The starting design is a 63-residue helical minibinder modelled against a C40 family peptidase from a Saprospiraceae bacterium. All structures and binding outcomes described here are computed predictions, not measurements.

Target sequence: MSKWFLLAFLIGFGCSSGKKIRTDKLANEASLRSDLVREASQYLGSKYRYGGSDQRGFDCSGLVFEVFKSHGILLPRSSHQQSTYGRMTSVEKVRVGDLIFFKQKGKVNHVAIVSKTRRDGIWVIHSTTSRGVIQENLRESRYWSQRIYASRDVLTARR

Starting binder: DPYKKLLKAILGNDDLDFENYLDMYLFAVDEFKGAGLTDKEIREHAKQLLKEWKAHKAWKASQ

The binder sits on the target mainly through helix 2 and its flanking loops. Its F18, L26 and F27 gather around target Y143, while its D23 forms a salt bridge with target R147. Binder D30 hydrogen-bonds to target R131 and S141, binder E31 to target T129 and S130, and binder K33 pairs with target E136. Binder N13 and D15 rest against target Y50.

The first mutant, K4->N with G12->N in helix 1, is inferior to the starting design by the score. Position 4 has no lasting target contact in either form. N12 gives up the glycine's faint touch on target Y50, and binder L26 no longer rests on target Y143, but neither change can be assigned to one mutation.

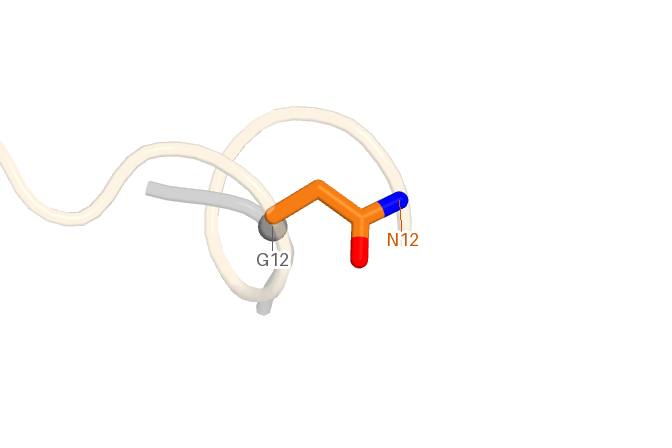
G12->N with the old binder laid onto the new pose, the old side chain gray and the new one orange; target residues, blue in these close-ups, are too distant to be drawn here. The close-ups each come from a single predicted structure, whose polar contacts are dashed; only those that persist from model to model count as bonds in the text.

Combining D23->E and F27->Q in helix 2 gives a large predicted loss. The model cannot place this mutant reliably, so its contacts are unknown. Glutamate lengthens the acid that paired with target R147, and glutamine replaces the ring that lay against target T129 and Y143. Either could disturb the fit.

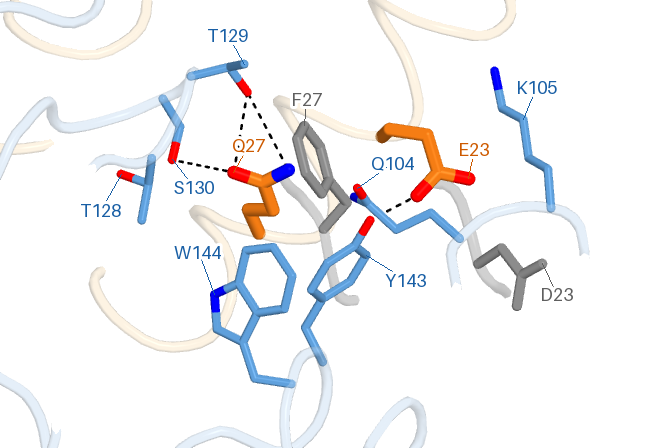
F27->Q and D23->E, with target Q104, K105, T128, T129, S130, Y143 and W144.

A9->G and G12->N in helix 1, with V29->K in helix 2, bring a predicted gain. G9 only grazes target T129, where alanine had packed, N12 skims target Y50 as glycine did, and position 29 stays clear of the target. Binder K5 newly meets target S130, which may reflect a small shift of helix 1. All three mutations are carried forward in the best design so far.

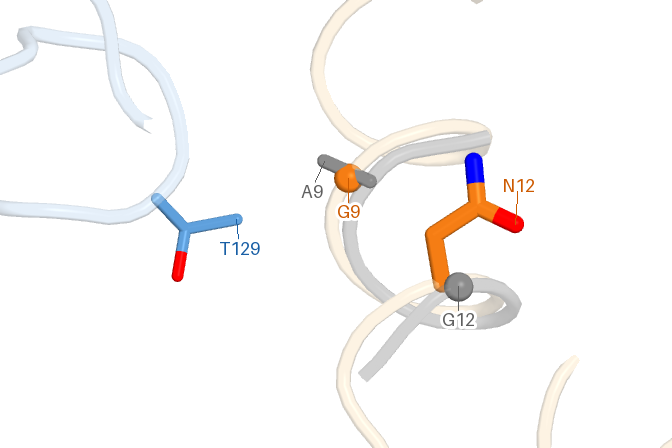
A9->G and G12->N, with target T129.

F18->L in the first loop, paired with D23->P, is far inferior by the score. No dependable pose emerges. The pair removes both a ring from target Y143 and the charge facing target R147, and proline, lacking a backbone NH, may also distort helix 2.

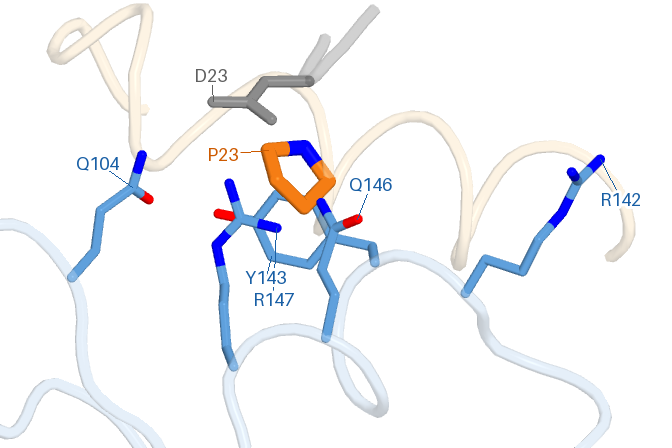
D23->P, with the mutant laid onto the earlier design's pose beside target Q104, R142, Y143, Q146 and R147.

With F18->Y and E31->D, the predicted loss is again large. Y18 still lies on target Y143. D31 keeps a hydrogen bond to target S130 and gains a salt bridge with target R131, but loses the glutamate's packing and backbone hydrogen bonds at target T129 and S130. The shorter acid may fit this loop poorly, although the tyrosine's added hydroxyl could also be responsible.

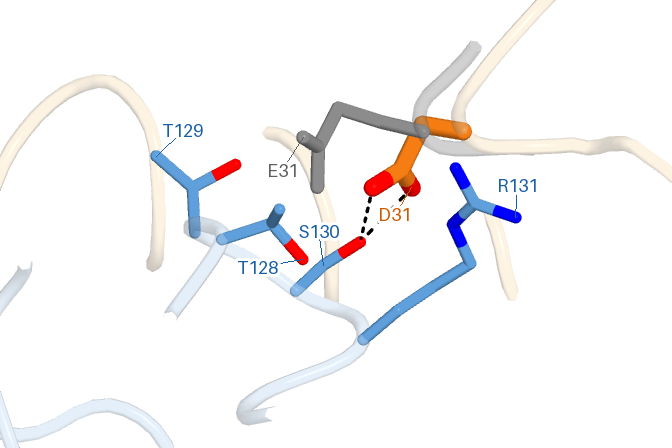
E31->D, with target T128, T129, S130 and R131.

The mutant carrying L6->Q in helix 1 and D14->Y and D17->W in the first loop scores far below the best design so far. Q6 keeps target S130 but leaves T129, and Y14 loses the aspartate's marginal contact with target Y50. W17 still lies against target K105 but cannot form the salt bridge that D17 made with it. Binder E31 also stops packing on target T129 and S130, so the cost may be spread over several sites.

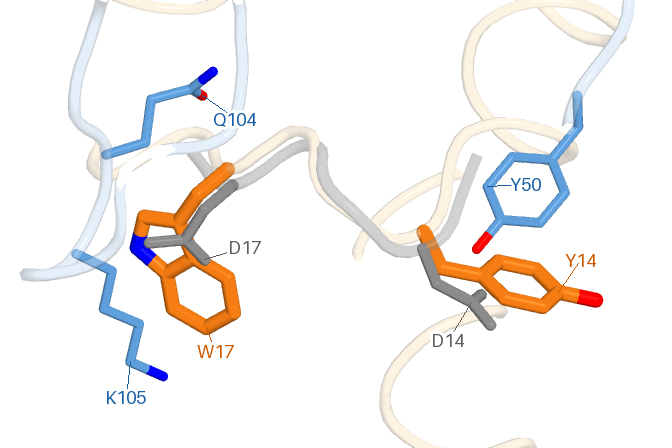
D17->W and D14->Y, with target Y50, Q104 and K105.

D15->F together with D30->N produces a large predicted loss. The mutant's placement is uncertain. Previously, D15 made a backbone hydrogen bond with target N109, and D30 bonded to target R131 and S141. Asparagine keeps aspartate's size without its charge, which may matter here, but the bulky ring at position 15 is another possible cause.

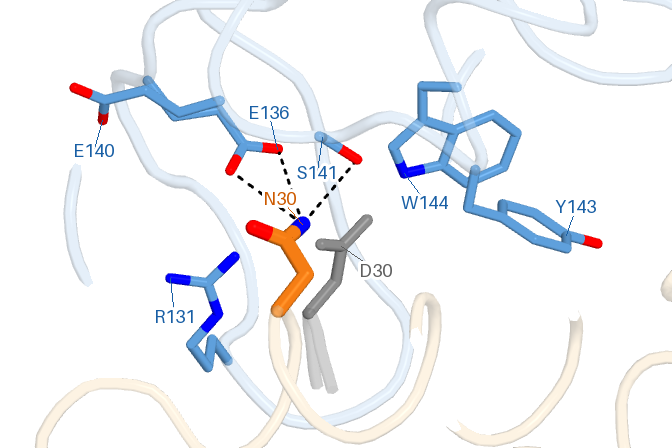
D30->N, with target R131, E136, E140, S141, Y143 and W144.

L22->K, alone in helix 2, is superior by the score. Neither side chain holds a steady contact with the target, so the contacts do not explain the result. A polar residue may simply suit this position better than leucine. The best design so far now includes K22.

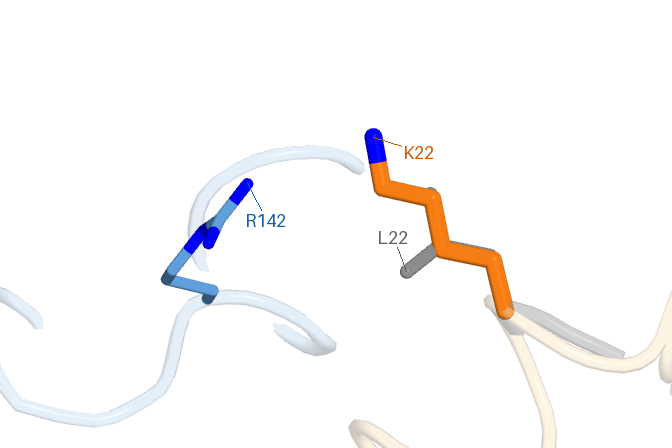
L22->K, with target R142.

K33->F, in the loop after helix 2, causes a large predicted loss by itself. The phenylalanine still leans on target R131 and removes the like-charge pairing with it, but loses the lysine's hydrogen bond to the backbone of target E140. That polar contact, near the acidic target E136, appears to be worth more than relief from the repulsion.

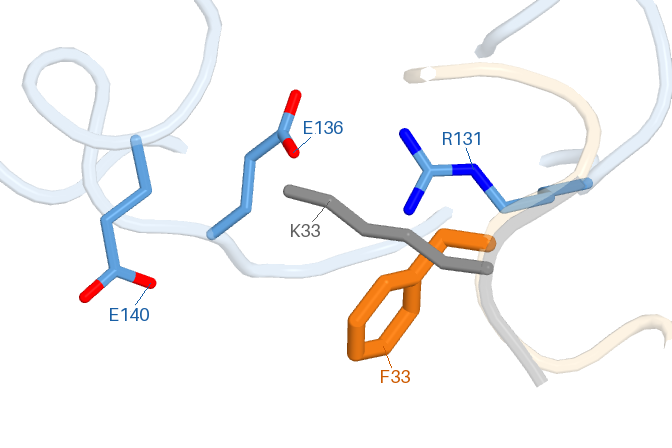
K33->F, with target R131, E136 and E140.

The reversion N12->G leaves the score essentially unchanged. Both residues only brush target Y50, and the loss of a salt bridge between binder D15 and target K107 carries no evident cost. This suggests that N12 contributed little to the earlier three-mutation gain, though it stays in the design.

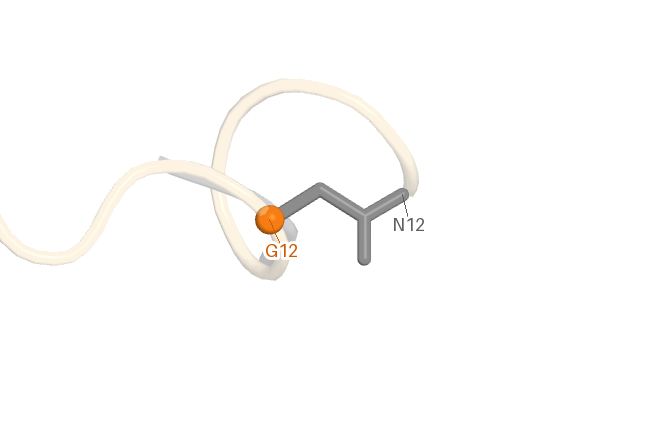
N12->G, with no target residue near enough to be drawn.

I10->L in helix 1 with F27->M scores level with the best design so far. L10 sits more firmly on target T129, and M27 takes over the ring's contact with target Y143. Binder L16 gains target T129 and W144, while binder L6 loses target T129. Position 27 apparently accepts a flexible hydrophobic side chain, at least alongside L10. Neither mutation is kept.

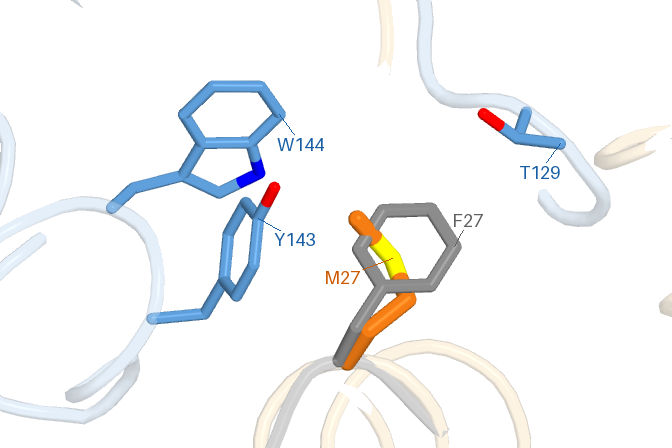
F27->M, with target T129, Y143 and W144.

For F27->Y, D30->E and E31->F together, the model predicts a large loss. It finds no reliable arrangement of the two chains. The mutations add a hydroxyl near target Y143, lengthen the acid at target S141 and remove the carboxylate that bonded to target S130. Their separate effects cannot be resolved.

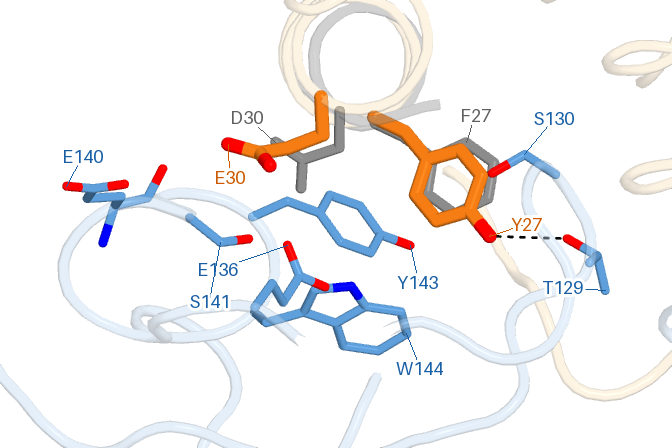
D30->E and F27->Y, with target T129, S130, E136, E140, S141, Y143 and W144.

K22->R, D23->N and D30->N make a mutant that is far inferior by the score. Its pose is also unresolved. Position 22 had no steady contact to lose, whereas the two aspartates engaged target R147, R131 and S141. Neutralizing them beside an arginine-rich surface is the likelier cause, although R22 is not tested alone.

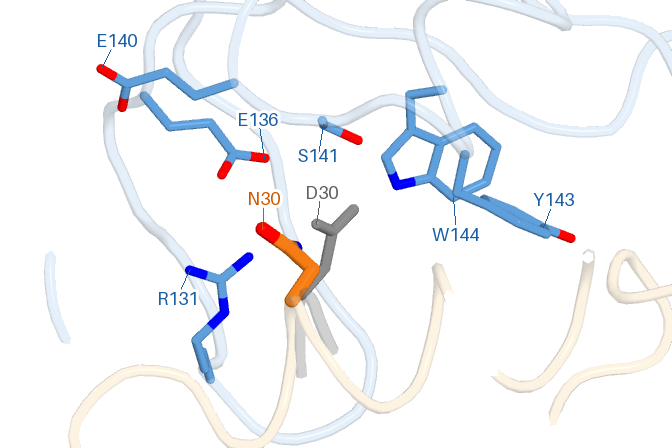
D30->N, with the mutant laid onto the earlier design's pose beside target R131, E136, E140, S141, Y143 and W144.

K22->Q makes no appreciable difference to the score. Like lysine, glutamine forms no persistent target contact. The earlier gain at this position therefore seems to come from replacing leucine with a polar residue rather than from adding positive charge. K22 is retained.

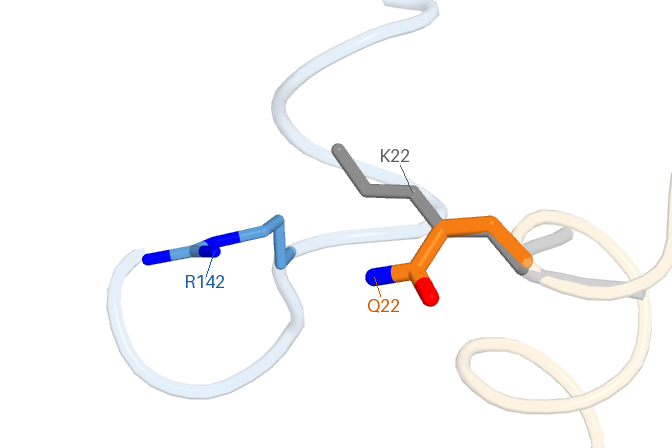
K22->Q, with target R142.

A large predicted loss follows D23->L with E31->Y. No trustworthy pose is obtained. Leucine cannot form the salt bridge with target R147, and tyrosine is unlikely to reproduce the glutamate's hydrogen bonds to the side chain and backbone of target S130. Helix 2 thus gives up two acidic contacts at once.

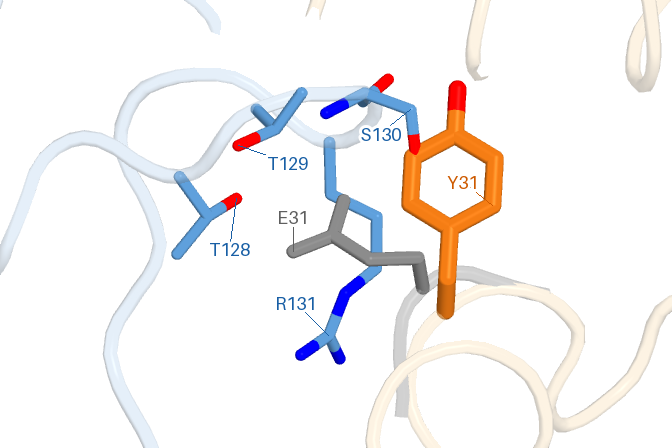
E31->Y, with the mutant laid onto the earlier design's pose beside target T128, T129, S130 and R131.

The single mutation D30->Y is far inferior by the score. The tyrosine reaches widely, hydrogen-bonding to target H126, R131, E136 and W144 and packing against target T128 and Y143, among others. However, the aspartate's hydrogen bond to target S141 disappears, binder F18 leaves target Y143, and binder D17 loses contacts with target Q104 and Y143. The larger side chain probably displaces the first loop, so added local contact does not improve the whole interface.

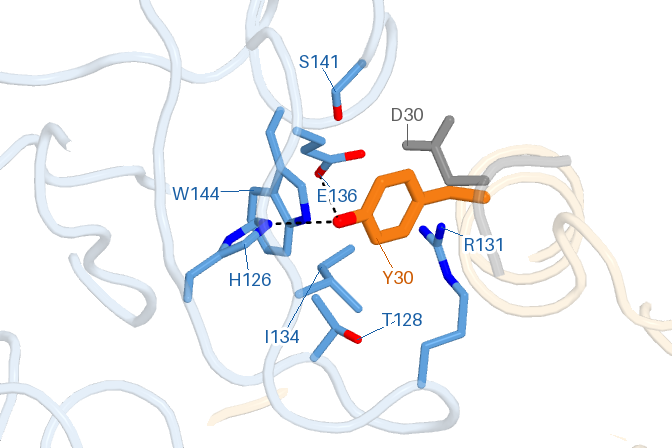
D30->Y, with target H126, T128, R131, I134, E136, S141 and W144.

D14->A with W53->Y yields a predicted gain. A14 packs against target Y50, which the aspartate only grazed, while position 53 in helix 3 stays away from the interface. Binder D15 loses its salt bridge with target K107, and binder D17 its backbone hydrogen bond with target Y143. A methyl group plausibly suits the Y50 ring better than a carboxylate, though Y53 may contribute indirectly. Both mutations are kept.

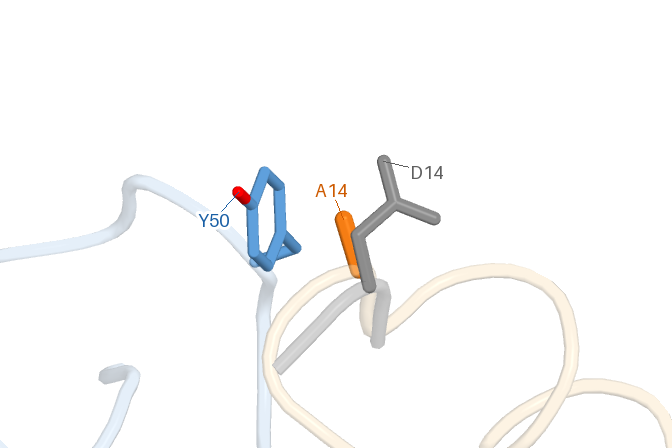
D14->A, with target Y50.

This last mutant is the best design overall. It carries A9->G, G12->N, D14->A, L22->K, V29->K and W53->Y, is far superior to the start by the score, and has a confidently predicted interface.

Final binder: DPYKKLLKGILNNADLDFENYKDMYLFAKDEFKGAGLTDKEIREHAKQLLKEYKAHKAWKASQ

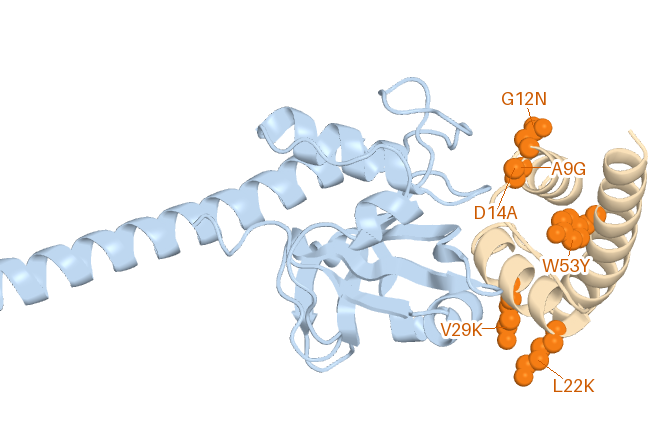
The final complex, with the target pale blue, the binder pale orange and side chains that differ from the start shown as orange spheres.

The predictions favor preserving the central contacts and adjusting their margins. The clearest preferences, each tested by a single mutation, are for the small, acidic D30 at target S141 and R131 and for K33 near target E136 and E140. Binder D23 facing target R147 and E31 at target T129 and S130 also appear important, as does D17 beside target K105, although these are only ever changed alongside other residues. Target Y143 is served by hydrophobic side chains at binder positions 18, 26 and 27, with methionine a tolerable option at 27.

At the margins, the predictions favor lysine or glutamine over leucine at binder position 22 and, less certainly, alanine at 14 against target Y50. They disfavor aromatic replacements at binder positions 30 and 33, even when new contacts form, and combinations that remove or resize the acids of helix 2 at positions 23, 30 and 31.